# Reshaping a minibinder against a thioredoxin family protein

The target is a thioredoxin family protein from Cytophagia, and the sequence used may be just one domain of it. The site lies toward its C-terminus, where a strand, a helix and neighboring loops form one surface. The binder has 70 residues and approaches with two helices and the loop between them.

Target sequence: MKWLLTISLIVLTAQLSCAQVKNWRFDQLDSLQKVEARDVMVFLTADWCKYCKTMERKVFSDQSVGEKINDDYWFIQFNGESQEIITFRGEEYNFRPTGLDTGVHELAETIASVDGEVSYPTLVVIQPSGDITFQHGGFLNKKSMVMILDQLALAAKY

Starting binder: DKELKKLKTKIFKFFLARFSNNIDILEEWYKLAKKYVKGKISEDELIEKALKIIEKYKPEKVEEFKEVQK

Modelled complex:
């Protein structure tokens, strides 16, 4: 089938030319997991978070980091103050107000609470089973991100 | 071989699960784990040196680590 070969070529060339991490959405996960079961990597951010913006510019835009993430994960940058209704693993999550202009998304509380608090940035890795295998609160530079990605790969292999 | 792979997986997962929020521990573990993967140190040496890292940074986790090795 000419169309199947064309689709395969487009997917292959997109992977070869990808210099940055591909950002997926939670509403795509069910379909993605049917194509290939992968751990989900969630980069939890907030619009006011300067360290999050620095990580976006200096870590997740890096070609070597993007290649490592794109090969093994479904990556989602998630605004922890999002007011969208999100379905994840069959459950619906909503924004939870904590004050007049403040709040946190229930999904952020569920997957990214470290010592009972949600903070930004936070990096979370979630298996297809829903098990959380990694949670790190705080800024990660490129060197630390590469080290973490390598360790995650080793833990999955060994 | 299957038992050995299961043991190795427990050690690597232990460091990620218990120390994911401590970059200094993960960095020392990473250097050690790379030596093991390259065949430069034995499994016994890996376990011994991993224990020293835990004693240095989080001595309260030493007994938990010993249980993972069993």
């Amino acid at each position: 089938m000419k169309w199947l070969l064309t689709i395969s070529l487009i997917v292959l060339t997109a992977q070869l030319s990808c210099a940055q991490v591909k950002n997926w959405r939670f509403d795509q996960l069910d379909s993605l997991q049917k194509v290939e079961a992968r751990d989900v990597m969630v980069f939890l951010t907030a619009d006011w978070c300067k360290y999050c913006k620095t990580m976006e510019r200096k870590v997740f835009s890096d070609q070597s980091v993007g290649e490592k993430i794109n090969d093994d994960y479904w990556f989602i940058q998630f605004n922890g103050e999002s007011q969208e209704i999100i379905t994840f693993r069959g459950e619906e999550y909503n924004f939870r107000p904590t004050g007049l202009d403040t709040g946190v998304h229930e999904l952020a509380e569920t997957i990214a609470s470290v010592d009972g608090e949600v903070s930004y940035p936070t990096l979370v890795v979630i298996q297809p089973s829903g098990d959380i295998t990694f949670q790190h609160g705080g800024f990660l530079n490129k060197k630390s991100m590469v080290m973490i990605l390598d360790q995650l790969a080793l833990a999955a292999k060994y | 071989d299957k038992e050995l792979k299961k043991l190795k997986t427990k050690i690597f997962k232990f460091f990620l699960a218990r120390f994911s929020n401590n970059i200094d521990i993960l960095e020392e573990w990473y250097k050690l784990a790379k030596k093991y993967v390259k065949g430069k140190i034995s499994e016994d040496e890996l376990i011994e040196k991993a224990l020293k890292i835990i004693e240095k940074y989080k001595p309260e986790k030493v007994e938990e680590f010993k249980e993972v090795q069993k």

All structures here are computer models, and every binding outcome is predicted from them rather than measured.

At the start, the binder's first helix lays Phe12 against the target's Leu154, Ala155 and Tyr158, and Leu16 against Phe134, Gln151 and Leu152. Its loop hydrogen-bonds to the target strand at Gln135, His136 and Gly137, while its second helix runs along the target helix around Met147 and Gln151. Throughout, residues numbered above 100 are the target's, and the rest are the binder's.

## I23M

The binder carrying I23M is predicted to match the starting design. Ile23, on the second helix, rests against the target's His136, Leu140 and Met147. Methionine gives up Leu140 but reaches Ser144 and Ile148, apparently an even trade within a largely nonpolar patch. Isoleucine stays.

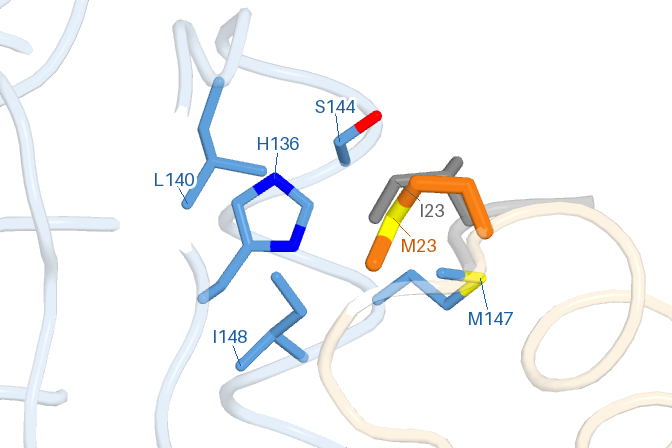
I23M beside the target's His136, Leu140, Met147 and Ile148, with the old side chain gray, the new one orange and target residues blue. Throughout, dashed lines are the polar contacts of just the one model drawn; the description keeps to bonds found in a majority of the models.

## Y30M

With Y30M in place, predicted binding is much weaker. Tyr30, further along the second helix, covers the target's Met147, Asp150 and Gln151 and hydrogen-bonds to Asp150. Methionine keeps those neighbors and adds Leu154, but loses the bond. A flexible chain may be a poor substitute for a broad, rigid ring here, and tyrosine is retained.

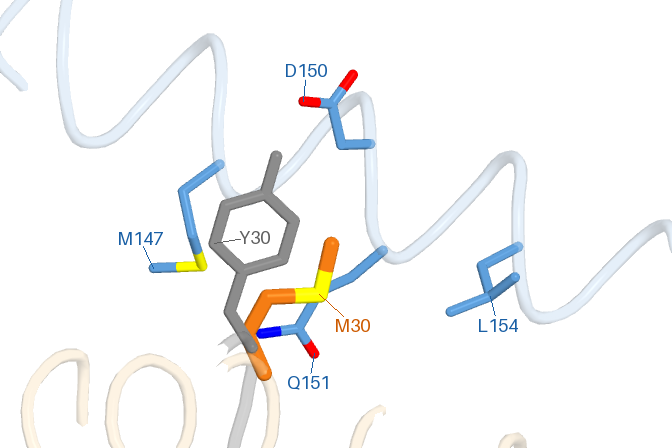
Y30M with the target's Met147, Asp150, Gln151 and Leu154.

## S20G

With S20G, the target is predicted to be engaged better. In the loop, Ser20 touches the target's Phe134 and hydrogen-bonds to the Gln135 backbone. Glycine loses both interactions and keeps only the main-chain bond to His136. The contacts do not explain the gain, though glycine's small size and backbone freedom may let the loop settle more comfortably against the strand. This becomes the best design so far.

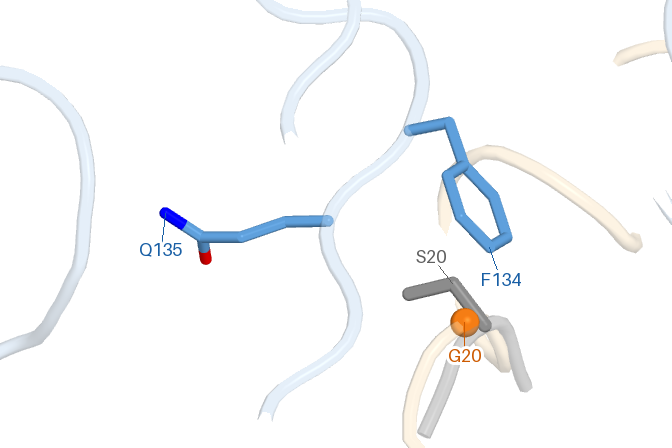
S20G next to the target's Phe134 and Gln135.

## K8L

The prediction marks K8L as probably a much worse binder. Lys8, on the first helix, lies against the target's terminal Tyr158, whereas leucine finds no lasting partner. The binder's Phe12 also leaves Tyr158 and picks up Gln151, and Ile23 gains Ile148. These shifts do not clearly account for so large a drop. The replacement is not kept.

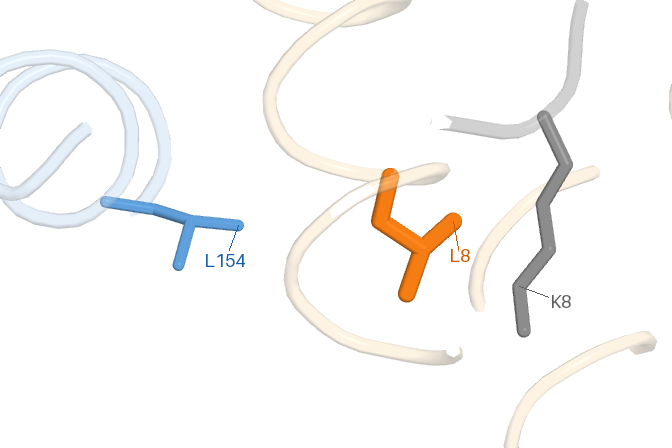
K8L near the target's Leu154, with the old binder superimposed on the new pose.

## N21K

The predicted grip of the N21K variant loosens. Asn21, in the loop, hydrogen-bonds to the backbone of the target's Gly137. Lysine instead reaches Val114 and forms a salt bridge with Asp115, while the binder's Glu27 pairs with Lys143. Exposed charge pairs often contribute little, and these seem not to repay the lost bond to the strand. Asparagine remains.

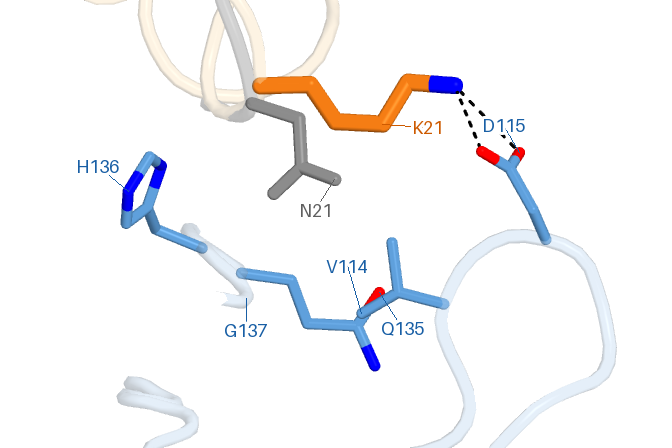
N21K among the target's Val114, Asp115, His136 and Gly137.

## I23E

Introduced into the best design so far, I23E is predicted to loosen binding sharply. Glutamate still touches the target's His136 and Leu140 and gains a hydrogen bond to Ser144, but loses Met147. Since methionine is tolerated here, the likely cost is stripping water from a charged group among nonpolar neighbors. The variant is dropped.

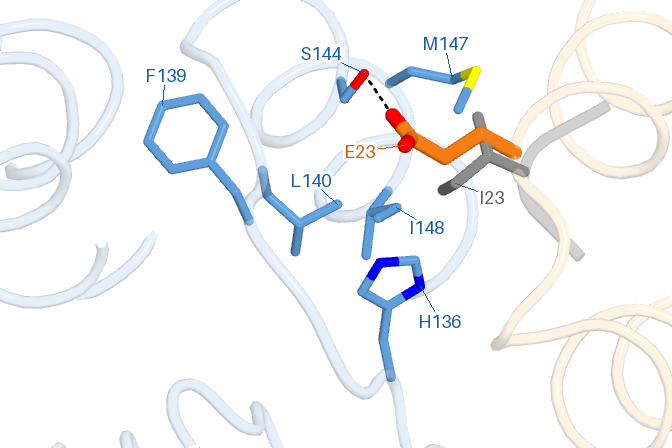
I23E with the target's His136, Leu140, Ser144 and Met147.

## K5L

The binder carrying K5L is expected to bind about as well as the best design so far. Lys5, early in the first helix, has no persistent contact, and leucine only grazes the target's Tyr158. The position seems too peripheral to matter much, and lysine stays.

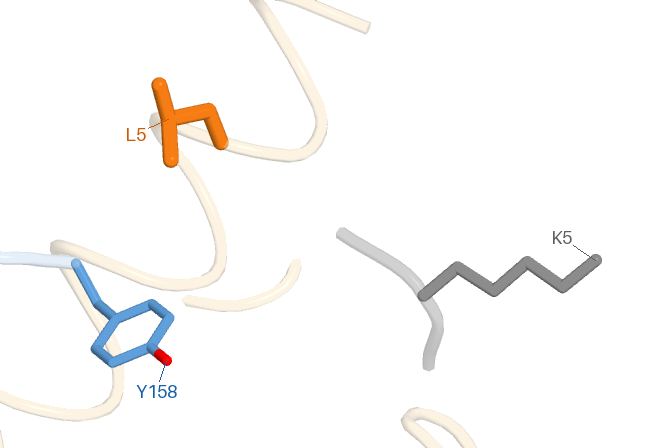
K5L near the target's Tyr158, with the old binder overlaid on the new pose.

## K5L+N21Q+Y30F

With K5L+N21Q+Y30F in place, predicted binding is about the same. Leu5 now rests on the target's Tyr158, and Gln21 keeps the hydrogen bond to Gly137 while also lying against it. Phe30 covers tyrosine's old neighbors plus Leu154, but cannot hydrogen-bond to Asp150. Set beside Y30M, this suggests the ring matters more than the hydroxyl, although the other replacements could mask a cost. None is carried forward.

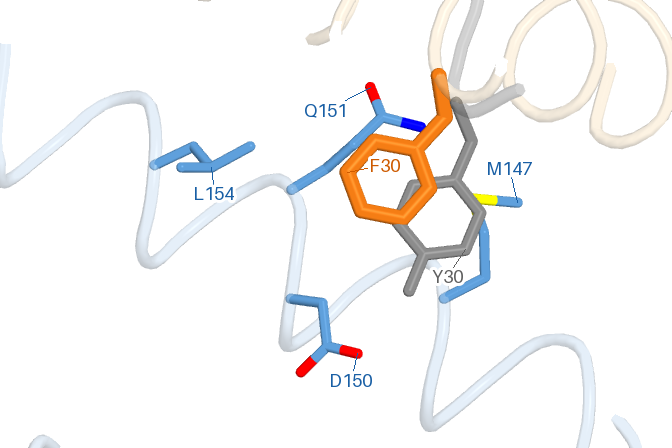
Y30F against the target's Met147, Asp150, Gln151 and Leu154.

## K13I+A17S+I23Q

With K13I+A17S+I23Q, predicted engagement of the target is far worse. The variant has no reliable modelled placement, so its contacts cannot be read. Beforehand, the first helix's Lys13 and Ala17 only skim the target's Ala155 and Thr133, while Ile23 sits in its nonpolar patch. A polar residue at 23 is a plausible culprit given I23E, but it is not isolated here. The set is discarded.

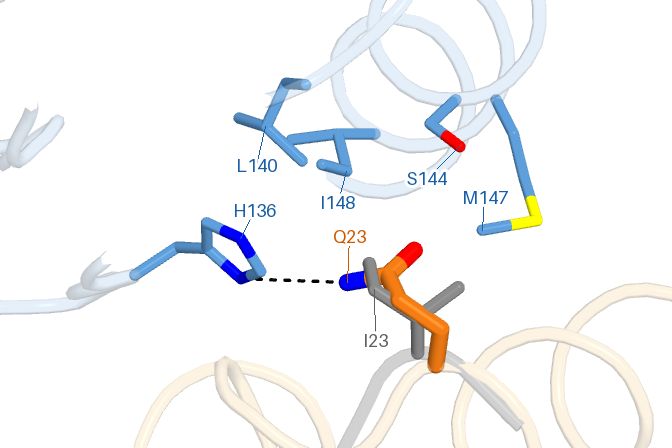
I23Q with the target's His136, Leu140, Met147 and Ile148.

## G20L

G20L comes out of the prediction as probably a far weaker binder. Gly20 holds the target's His136 through its main chain, and with leucine the model no longer settles on a trustworthy arrangement. As glycine also outranks serine, the loop probably has little room or needs a conformation that side chains disfavor. Glycine is kept.

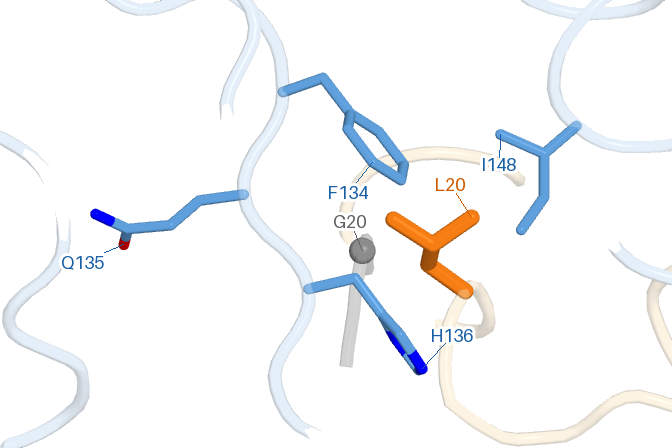
G20L beside the target's Phe134, Gln135, His136 and Ile148.

## N21T

The N21T variant's predicted grip slackens greatly. Threonine loses the hydrogen bond to the target's Gly137 and only brushes Val114, Gln135 and His136. As with lysine, losing that bond accompanies a worse result, and threonine's short, branched side chain offers little in return. Asparagine stays.

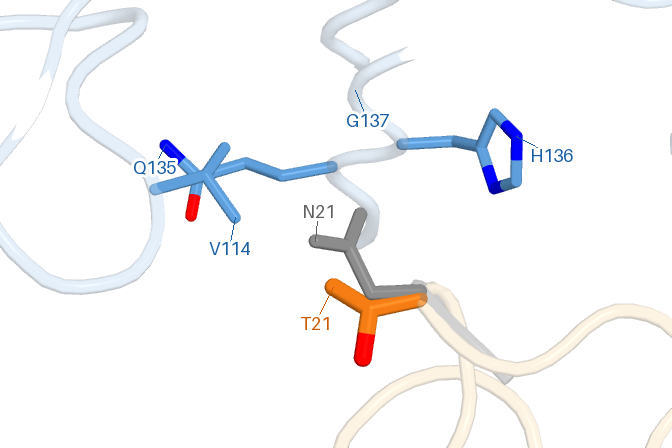
N21T near the target's Val114, Gln135, His136 and Gly137.

## T9S+A17L+N21Q

Built into the best design so far, T9S+A17L+N21Q tightens predicted binding. On the first helix, Thr9 by this stage only grazes the target's Tyr158, whereas Ser9 rests against it and hydrogen-bonds to the backbones of Ala155 and Tyr158. Leu17 lightly touches Ile132 as well as Thr133.

Gln21 preserves the Gly137 bond, and its longer chain lies along Val114, His136 and Gly137. The binder's Glu27 also gains a salt bridge to Lys143. No single replacement can be credited, especially as N21Q was part of a neutral combination earlier. All three are carried forward.

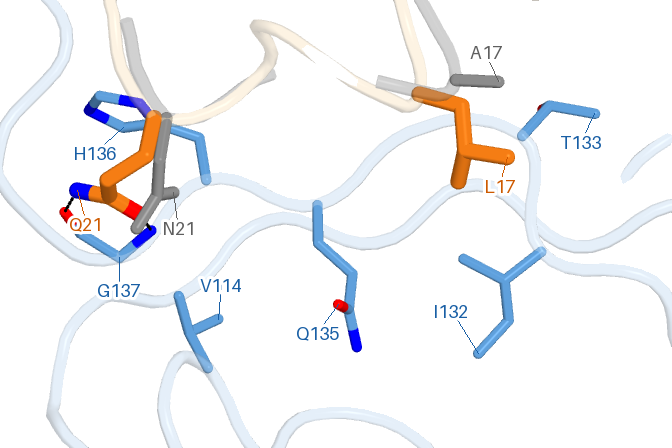
N21Q and A17L with the target's Val114, Ile132, Thr133, His136 and Gly137.

## L26I

The binder carrying L26I is predicted to underperform the best design so far. Both residues hydrogen-bond to the target's Gln151 through the main chain of the second helix, and isoleucine even adds contact with Met147. The contacts leave the loss unexplained, though branching close to the backbone may suit this helix less well. Leucine is retained.

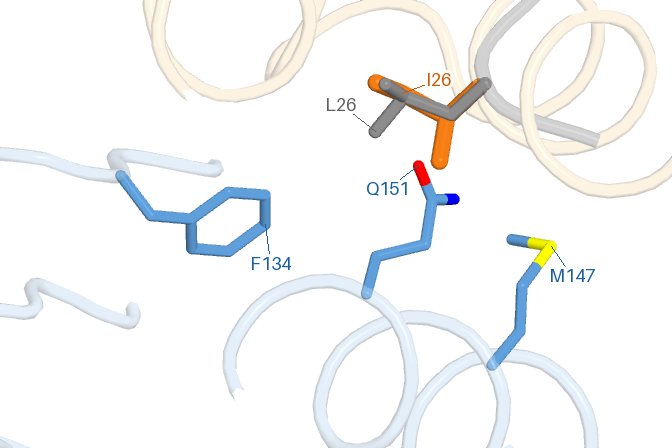
L26I beside the target's Phe134, Met147 and Gln151.

## K8L

With K8L in the current background, predicted binding is stronger. Again, residue 8 and Phe12 leave the target's Tyr158, while Phe12 gains Gln151 and Ile23 gains Ile148. This time Lys13 also settles against Ala155, while Gln21 loses Val114 and Tyr30 loses Asp150.

Such similar shifts hardly explain the reversal from the earlier large loss. Perhaps neighboring Ser9 now secures the end of the target helix, making Lys8 dispensable. This becomes the best design so far.

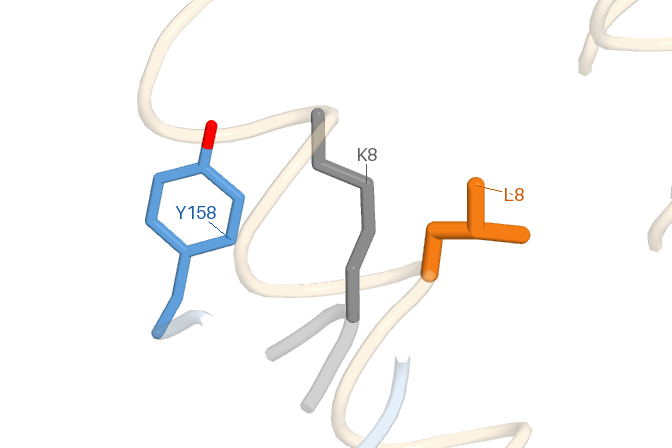
K8L near the target's Tyr158.

## K13F

With K13F, the target is predicted to be engaged equally well. Phenylalanine keeps lysine's contact with the target's Ala155 and adds Thr133. Leu8 and Phe12 now touch Tyr158, but Phe12 loses Gln151 and Ile23 loses Ile148. The ring seems only to redistribute contact, so lysine remains.

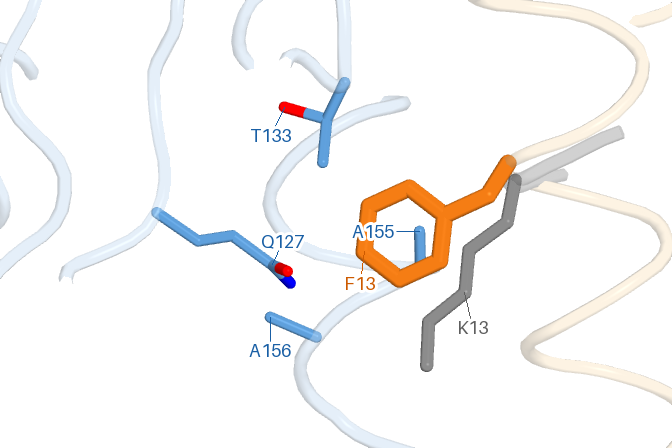
K13F with the target's Gln127, Thr133, Ala155 and Ala156.

## E3K+K5L+F12L

The prediction rates E3K+K5L+F12L as probably a neutral change. Residue 3 stays clear of the target with either charge, and Leu5 leans on Tyr158 as Lys5 now does. Leu12 keeps phenylalanine's contacts with Leu154 and Ala155 but not Gln151. A smaller hydrophobic side chain therefore seems adequate at 12, at least in this combination. The set is not adopted.

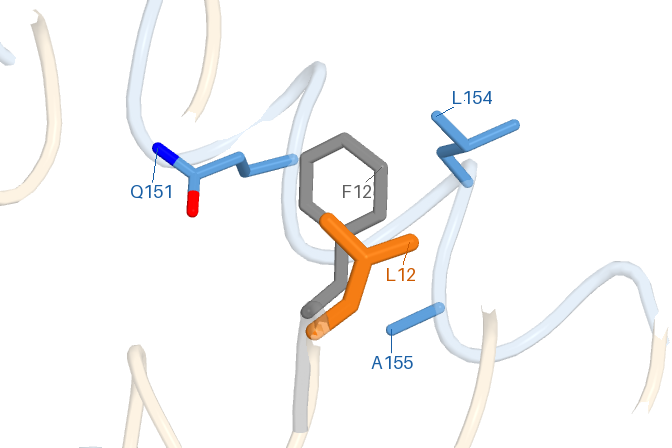
F12L against the target's Gln151, Leu154 and Ala155.

## K5L

The predicted grip of the K5L variant neither tightens nor loosens. Here leucine gives up the contact Lys5 makes with the target's Tyr158. Whether residue 5 touches that ring seems to matter little, and lysine stays.

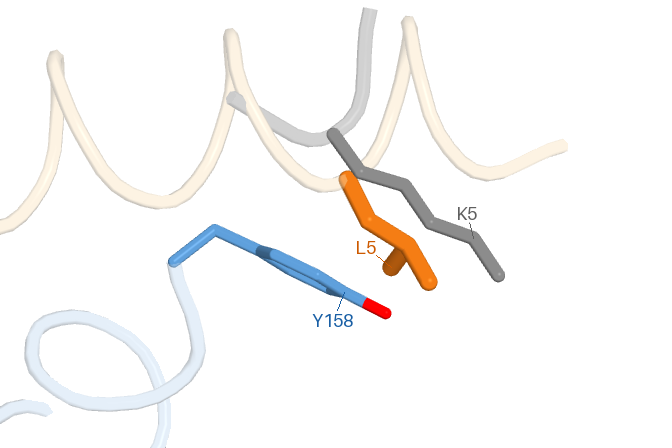
K5L beside the target's Tyr158.

## Y36F

Added to the best design so far, Y36F preserves predicted binding. Tyr36, on the second helix, makes no regular contact, while phenylalanine meets the target's Tyr158, as Leu8 and Phe12 now do. Meanwhile Leu17 loses Thr133 and Ile23 loses Ile148. Gathering nonpolar groups around the terminal tyrosine brings no apparent net gain, and Tyr36 is kept.

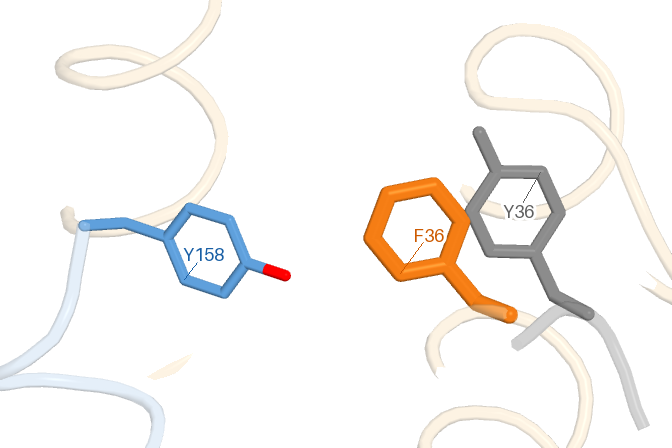
Y36F next to the target's Tyr158.

## What the target wants from a binder

The best design overall carries K8L+T9S+A17L+S20G+N21Q. It is predicted to bind far better than the start, with a confidently modelled interface.

Final binder: DKELKKLLSKIFKFFLLRFGQNIDILEEWYKLAKKYVKGKISEDELIEKALKIIEKYKPEKVEEFKEVQK

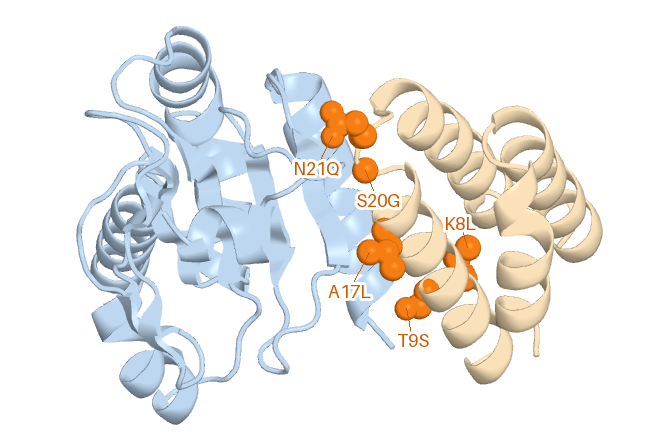
The final complex, with the target pale blue, the binder pale orange and side chains that differ from the start as orange spheres.

In the binder's loop, the predictions favor glycine at 20, bonded through its main chain to the target's His136, and an amide at 21 that reaches the Gly137 backbone. On the second helix, they favor a nonpolar residue at 23 against His136, Leu140 and Ile148, leucine at 26 beside Gln151, and an aromatic ring at 30 over Met147 and Gln151.

On the first helix, Phe12 and the never-varied Leu16 supply the hydrophobic face. Ser9 bonds to the Ala155 backbone, though its benefit, like that of Leu17 and Gln21, is seen only in combination. Leucine at 8 is favored only once those three are present.

The predictions disfavor bulk at 20, lysine or threonine at 21, a negative charge at 23, isoleucine at 26 and methionine at 30. Extra nonpolar contact with the target's Tyr158 earns little, and a new salt bridge does not appear to make up for losing hold of the strand.